# Redesigning an antibody Fv against a DUF7665 protein

The target is a DUF7665 domain-containing protein from Bacteroidota.

Target sequence: MKPDLLQFKQHVSEAGFQTGVDSDMWGIVDEDPEYPNWPLVIICVQAAPKDNHPDKYHFRFDLSGYPSQAPTACPWDVELQGRLPNEKWPKGSKFVSNTFNPAWNPNALYAPCDRLAMPGHEGWQAVFPELWWKPTFKIQAYLHFLHRLLNSADYANY

Starting Fv, numbered sequentially along each chain: VH: QVQLVQSGAEVRKPGASTKVSCKASGYTFMFYLFHWVRQAPGQGLEWMGIINYDSGTATYAQKLQGRVTMTRDTSTSTVYMELSSLRSEDTAVYYCARQDSFFSPGGFMFEYWGQGTLVTVSS VL: QSVLTQPSSVSGTPGQRVTISCSGSSSNIVIEGVNWYQQLPGTAPKLLIYGNNERDSGVPDRFSGSKSGTSASLAISGLQSEDEADYYCAAWDDSVITLVFGGGTKLTVL

Predicted complex (target, then binder):
């Protein structure tokens, strides 16, 4: 078993992750315990109910080198089995639109916890120490961030 | 609409402290960043530091390190800047400004500013 | 000394086009680009231009920004008396990991 997969499986079995599942905040979509698509895992995150907007979003996480390396996520269309079309990405005001920014990179989120956003933004360590990915972090740190964005007053408020 | 309303003008003696408040009307998202920028009479803008509203984590300009403290109270949507050991050269208008995004590829932008608070340091 | 260098003053007459320069370095203007702020007498600064050339909401199209290498420029066409103000460029600086402002340019409309 790959070391990163072993760590991920341990982390998602822990109370920190499972409390989020039990509270309907997030869930792993791929139920196969062997994770045949490793390092790619689809996780859904619940959003605040808003007219004409989804009440949840799926994210494809690339967990290569987890947790020593930060995850990278992008919005995912489980019906099409591909990247969520740009017009269907989460919408909102500043932090929401800044994070969910396909024009910047359609395969990543613009955030201190995302591996593809971190290079060139080392100042984020000082300003966002609670989000800047560290090897001691677990996937729920990224999921809490997404859940807070998708349940903020800025979500779907534009 | 977003408004940042600052506390009123203050007069302080050298060696004292001042604490300026900045209250956001409307919604304050937990990851918003608040900057403090000051302007001495007839001078340009000087960045003092930044506070993360959610965590309360603050980073200060090197020349002010040790004299400035930035805090927030999420129950009142208010951020604070306290400057201690005041000197006459600390006489300035103090502005708060809000950053509503991570550092964007186009740089920082402060779309919302407080009205400013004049702090006068005189003996 | 300001990390971003601006002329201390610029003047023009109504209807003219004026430019305000902002000289920086590879550690600031090149990295994240430049923003421009207008400060009218007795008021807080107001965002005009972000991301080198994007106008903030409500800013007239006679204001424009550009960047070339380590320099940026704010241009004001069709100059009006209400444009008389102080103008500041600002950029993120990776070498000192802080936000820096230019020294400011006083625009006088004659």

All structures and binding changes described here are computed predictions, not laboratory measurements.

## Round 1: Heavy-chain F102→G/S104→R/P105→I and light-chain I97→V

Together, heavy-chain F102→G/S104→R/P105→I and light-chain I97→V are predicted to improve binding, and the variant becomes the working design.

In CDR-H3, F102 sat among hydrophobic target residues, including F95, Y110, W124, F128 and F145, while glycine only grazes the area. R104 now rests against target N98, and the backbone of I105 hydrogen-bonds to target Y110. Light-chain position 97 makes no lasting contact in either form. Glycine and the loss of proline may let the loop settle differently, but no single swap can be credited.

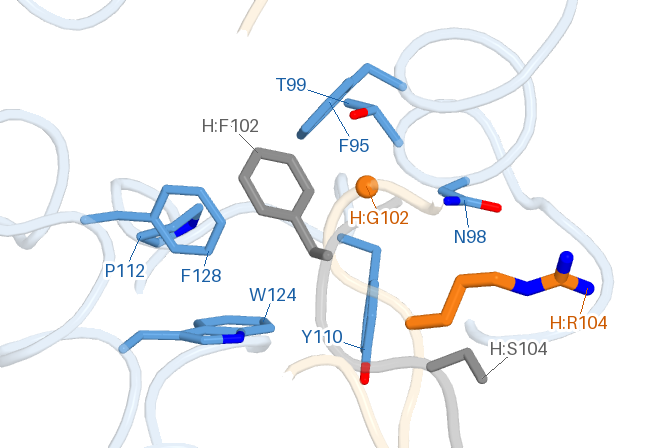
Heavy-chain F102→G/S104→R near target F95, N98, Y110 and W124, with old side chains in gray, new ones in orange and target residues in blue. The close-ups each come from a single predicted structure, whose polar contacts are dashed; the text counts only contacts that most of the models share.

## Round 2: Heavy-chain F31→R/Y112→F

Heavy-chain F31→R/Y112→F is predicted to impair binding severely, and the complex can no longer be modelled with confidence.

F31, in CDR-H1, lay against target F95 and L131, whereas heavy-chain Y112 had no stable contact. Putting a charge on that greasy surface is the likelier problem, though the two swaps are not separated.

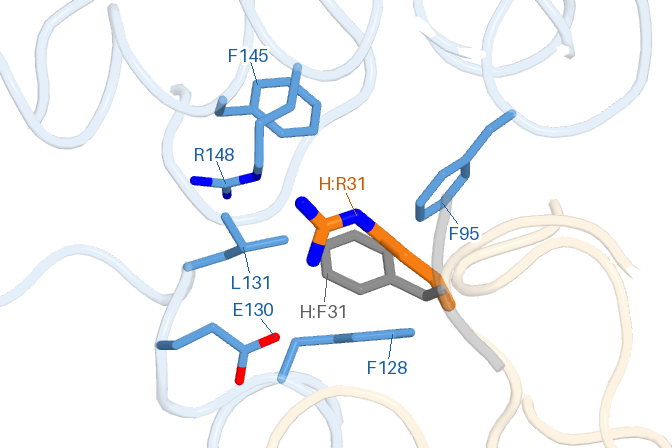
Heavy-chain F31→R with target F95, L131, F145 and R148.

## Round 3: Heavy-chain T57→V

Predicted binding improves with heavy-chain T57→V, which joins the working design.

Both residues lean on target P129 from CDR-H2. Valine keeps threonine's branched shape but replaces the hydroxyl with a methyl, probably a better match for a nonpolar proline ring. Elsewhere, heavy-chain F31 gains contact with target F145, while heavy-chain F29 and T59 lose some packing.

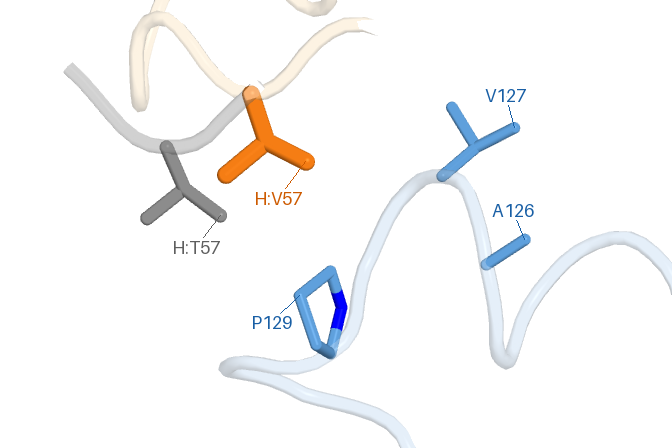
Heavy-chain T57→V beside target A126, V127 and P129.

## Round 4: Heavy-chain Y32→I/F103→A and light-chain I31→L/D94→N

Combining heavy-chain Y32→I/F103→A with light-chain I31→L/D94→N is predicted to impair binding sharply, with no reliable docking.

In the working design, heavy-chain F103 fills a pocket formed by target Y110, A111, P112, W124, F128, L131 and F145, much the same site that F102 occupied at the start. Alanine would leave it nearly empty. That is the leading suspect, since heavy-chain Y32 and light-chain I31 make little or no contact, and light-chain D94 merely sits near the similarly charged target E122.

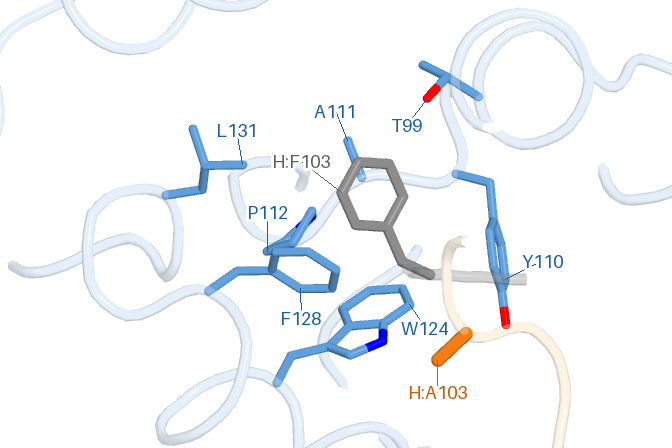
Heavy-chain F103→A among target Y110, P112, W124, F128 and L131.

## Round 5: Heavy-chain L33→E

On its own, heavy-chain L33→E is predicted to impair binding heavily, leaving the binding mode uncertain.

This CDR-H1 leucine covered target V127 and F128. A glutamate there would have to shed water against side chains that offer no compensating charge, which plausibly accounts for the loss.

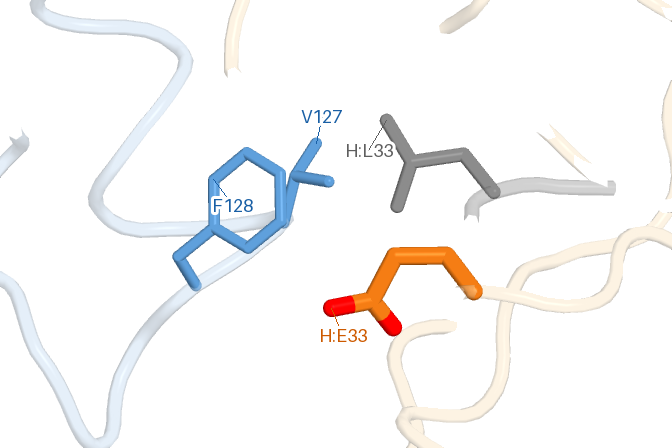
Heavy-chain L33→E next to target V127 and F128.

## Round 6: Heavy-chain S55→R/S101→A/F103→V/I105→G

For heavy-chain S55→R/S101→A/F103→V/I105→G, the prediction is greatly impaired binding and no trustworthy complex.

S101 touched target F95 and hydrogen-bonded to target N98, F103 filled the pocket, and I105 lay against target Y110. All three replacements trim away contacting atoms, while arginine adds bulk and charge where S55 only brushed target E130. Any of these could contribute.

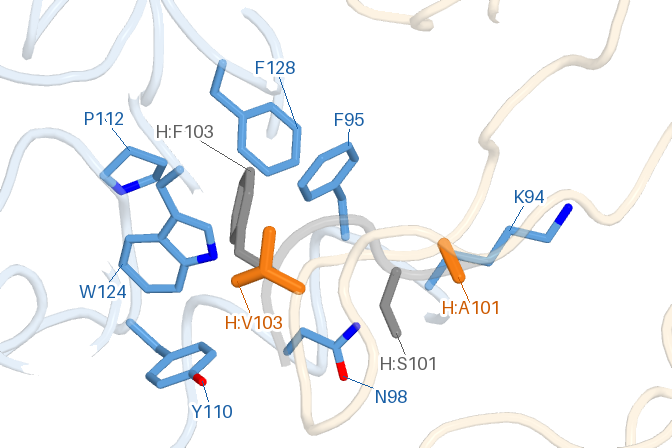
Heavy-chain F103→V/S101→A with target F95, N98, Y110, W124 and F128.

## Round 7: Heavy-chain D100→W

Heavy-chain D100→W is predicted to impair binding substantially, and no convincing arrangement of the partners emerges.

D100 only skimmed target K94 and F95, so lost contacts explain little. An indole may be too large for this part of CDR-H3, or the aspartate may help shape the loop and complement the nearby lysine.

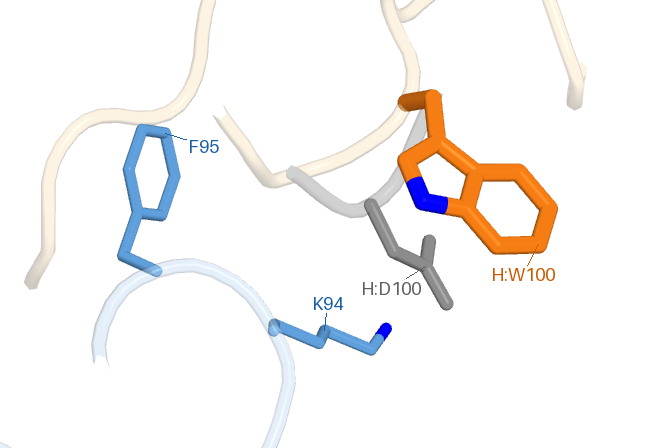
Heavy-chain D100→W near target K94 and F95.

## Round 8: Heavy-chain S55→R

Taken alone, heavy-chain S55→R is predicted to impair binding severely, again without a dependable model of the complex.

The serine's glancing contact with target E130 does not explain this, as arginine would seem a natural partner for that acid. One possibility is repulsion from target R148, which pairs with the neighbouring heavy-chain D54. The result also means that the loss in round 6 need not have come from CDR-H3.

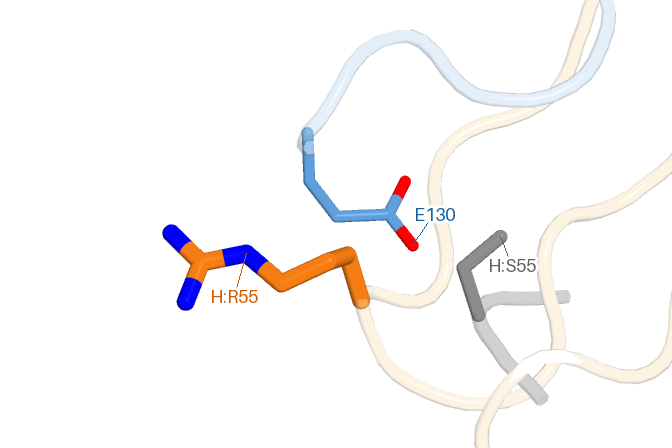
Heavy-chain S55→R beside target E130.

## Round 9: Heavy-chain G102→L

Binding is predicted to be badly impaired by heavy-chain G102→L, and the Fv cannot be placed with any certainty.

G102 lightly touches target F95, W124 and F128, a seemingly good setting for leucine. Phenylalanine did fit here in the starting loop, but with heavy-chain F103 now in the pocket, the room may be gone. The present loop may also need glycine's backbone freedom.

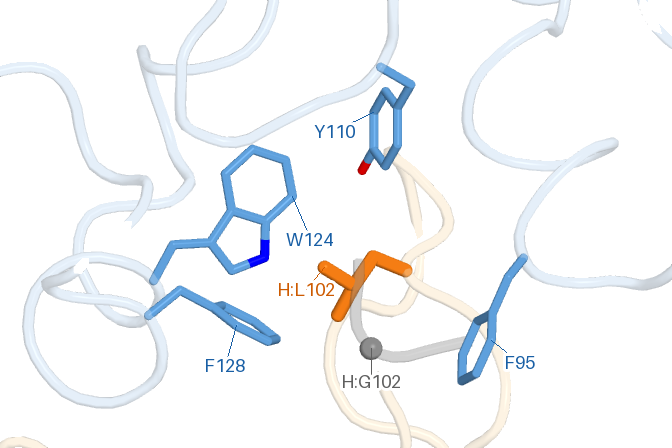
Heavy-chain G102→L, laid onto the earlier design's pose, with target F95, Y110, W124 and F128.

## Round 10: Heavy-chain I105→P

The reversion heavy-chain I105→P is predicted to impair binding, so isoleucine stays.

Either residue contacts target Y110. The differences appear further away, including loss of the hydrogen bond from heavy-chain N52 to the target V127 backbone. Proline may constrain CDR-H3 enough to shift how the whole Fv sits.

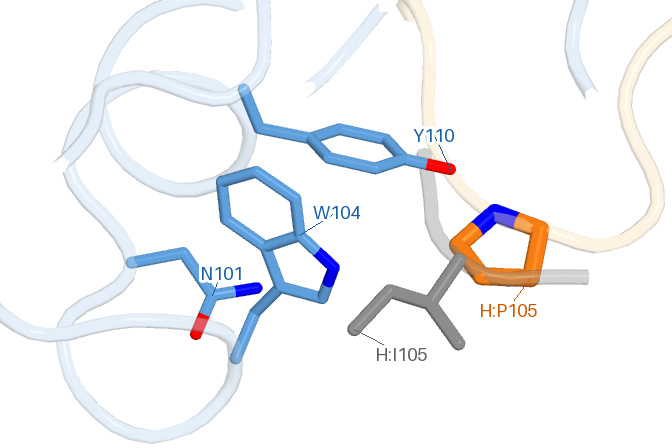
Heavy-chain I105→P with target N101, W104 and Y110.

## Round 11: Light-chain D94→R

With light-chain D94→R, binding is predicted to be strongly impaired.

The swap removes a like-charge pairing between CDR-L3 and target E122, but the arginine hardly reaches the glutamate and forms no salt bridge. Meanwhile, heavy-chain N52 loses its bond to target V127, and heavy-chain Y27 comes away from target A153. Charge reversal apparently buys little here and may disturb the docking.

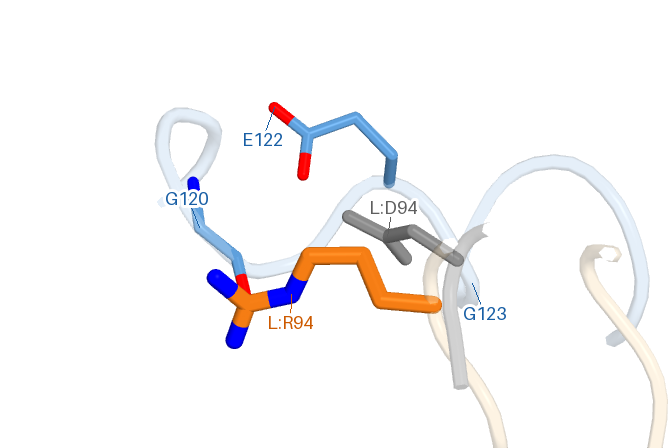
Light-chain D94→R near target G120, E122 and G123.

## Round 12: Heavy-chain G102→A/R104→K

The conservative pair heavy-chain G102→A/R104→K is predicted to impair binding.

Alanine makes fuller contact with target F95 and F128 than glycine did, but lysine only brushes target N98, where arginine sat snugly. Heavy-chain Y27 also loses target A153. The cost could lie in the missing guanidinium group or, in line with round 9, in giving up glycine.

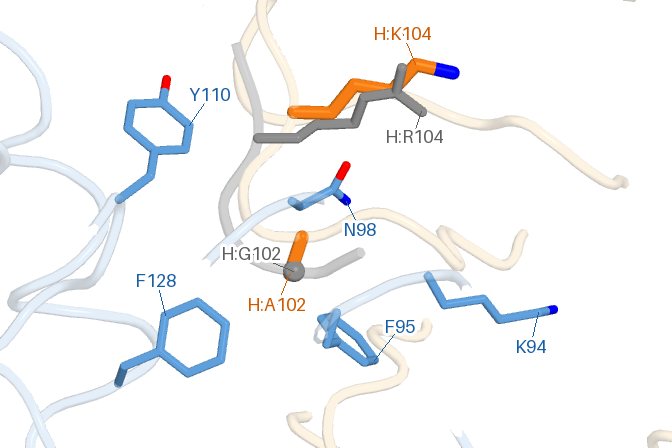
Heavy-chain G102→A/R104→K with target F95, N98, Y110 and F128.

## Round 13: Heavy-chain F29→S

Heavy-chain F29→S is predicted to improve binding greatly and is carried into the working design.

By this stage, F29 has no consistent contact with the target. Serine hydrogen-bonds to target D154, in a loop near the C-terminus. A small hydroxyl suits that carboxylate, and removing an idle ring may also help CDR-H1 settle.

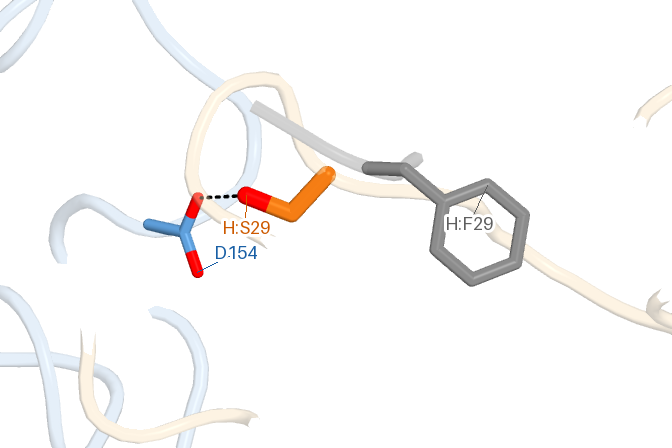
Heavy-chain F29→S beside target D154.

## Round 14: Heavy-chain F31→I

A large impairment of binding is predicted for heavy-chain F31→I.

The phenylalanine reached target F95, F145 and L149, whereas isoleucine holds no lasting contact. Heavy-chain Y27 and R104 and light-chain D94 lose packing too. Taken with round 2, this suggests that hydrophobicity alone is insufficient and that the site needs the ring's reach and flat face.

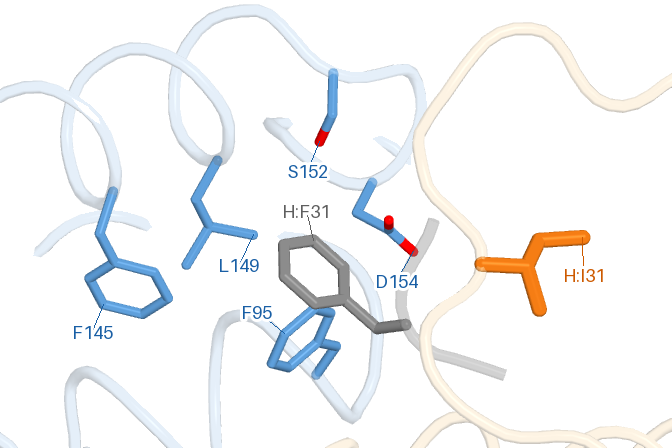
Heavy-chain F31→I with target F95, F145 and L149.

## Round 15: Heavy-chain S55→L

Heavy-chain S55→L leaves predicted binding essentially unchanged, and the working design keeps serine.

Leucine adds contact with target P129 and E130. In CDR-H1, heavy-chain M30 gains hydrophobic contacts while F31 loses target L149, with no net benefit. Since leucine is tolerated, arginine's trouble in round 8 probably reflects its charge or length more than a need for a tiny residue.

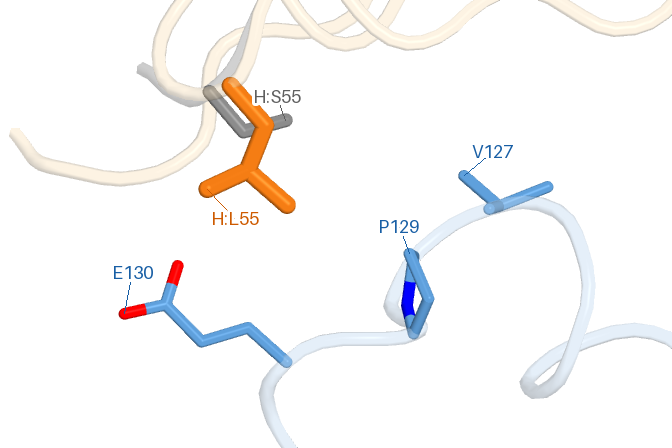
Heavy-chain S55→L near target V127, P129 and E130.

## Round 16: Heavy-chain S55→Y/F103→Y

Two tyrosines, heavy-chain S55→Y/F103→Y, are predicted to impair binding drastically.

Both find new hydrogen bonds, Y55 with target R148 and Y103 with target T99 and the Y110 backbone. However, Y103 no longer touches target L131 or F145, and heavy-chain L33 and N52 both lose their hold on target V127. The polar gains apparently fail to repay the poorer fit, though either tyrosine could be responsible.

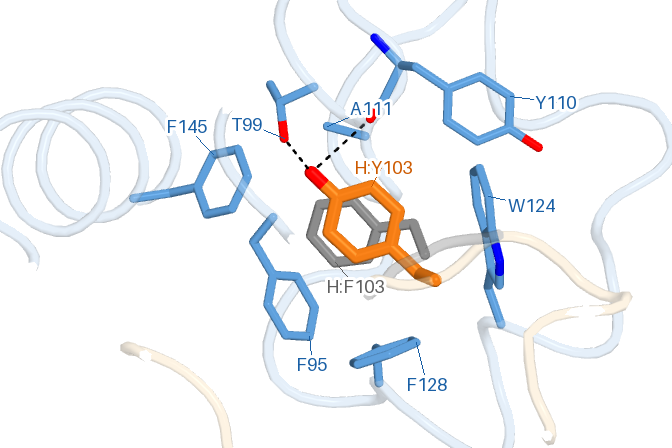
Heavy-chain F103→Y among target F95, T99, Y110, W124 and F145.

## Round 17: Heavy-chain M30→L/Y32→T

Heavy-chain M30→L/Y32→T is predicted to improve binding, and both swaps are kept.

Methionine contacted only target R148. Leucine also engages target F95 and L149, and its backbone hydrogen-bonds to target D154. Heavy-chain F31 trades target L149 for L131, and the heavy-chain S101 backbone bonds to target N98. Leucine's fit is the visible explanation, but T32, which like the tyrosine has no steady contact, could help by reshaping the loop.

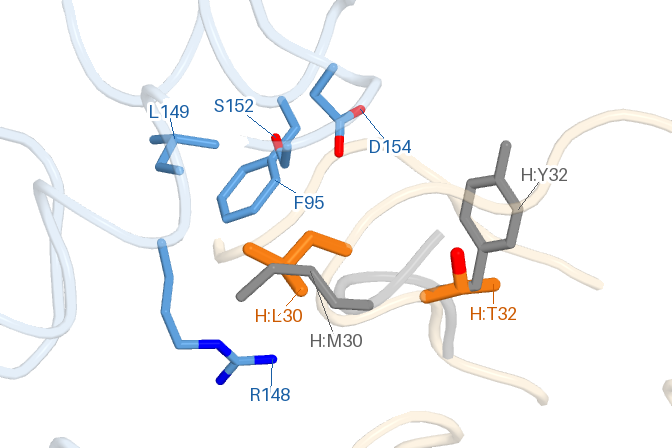
Heavy-chain M30→L/Y32→T with target F95, R148, L149 and D154.

## The final design

The best design is the one from round 17, carrying heavy-chain F29→S/M30→L/Y32→T/T57→V/F102→G/S104→R/P105→I and light-chain I97→V. Its interface is modelled with confidence, and it is predicted to bind far better than the starting Fv.

Final sequences: VH: QVQLVQSGAEVRKPGASTKVSCKASGYTSLFTLFHWVRQAPGQGLEWMGIINYDSGVATYAQKLQGRVTMTRDTSTSTVYMELSSLRSEDTAVYYCARQDSGFRIGGFMFEYWGQGTLVTVSS VL: QSVLTQPSSVSGTPGQRVTISCSGSSSNIVIEGVNWYQQLPGTAPKLLIYGNNERDSGVPDRFSGSKSGTSASLAISGLQSEDEADYYCAAWDDSVVTLVFGGGTKLTVL

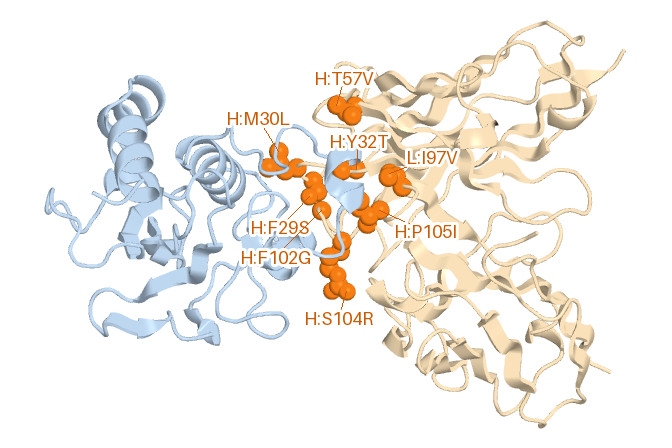
The whole final complex, with the target in pale blue, the binder in pale orange and side chains that differ from the start as orange spheres.

## What this target wants from a binder

The predictions favor a hydrophobic centre built on two heavy-chain phenylalanines. F103 fills the pocket lined by target F95, Y110, P112, W124, F128, L131 and F145, and F31 covers the adjoining surface. The evidence is direct for F31 but circumstantial for F103, which was only changed alongside other residues.

Around them, the models favor nonpolar heavy-chain side chains: L30 against target F95 and L149, L33 against target F128, V57 against target P129, and I105 against target W124, V127 and F128. Glycine at heavy-chain 102 appears to suit this form of CDR-H3, with R104 lying against target N98 and Y110.

At the rim, the clearest preference is for serine at heavy-chain 29, bonding to target D154. The final model also keeps heavy-chain N52 and T59 bonded to the target backbone at V127 and A126, and salt bridges from heavy-chain D54 to target R148 and from heavy-chain E111 to target K94.

The predictions argue against charge on the hydrophobic surface, bulky replacements at heavy-chain 100 or 102, and proline at heavy-chain 105. They also disfavor arginine at heavy-chain 55 or light-chain 94, despite the target glutamates nearby. Added contacts are best judged by whether the central rings and the hydrogen bond to the target V127 backbone stay in place.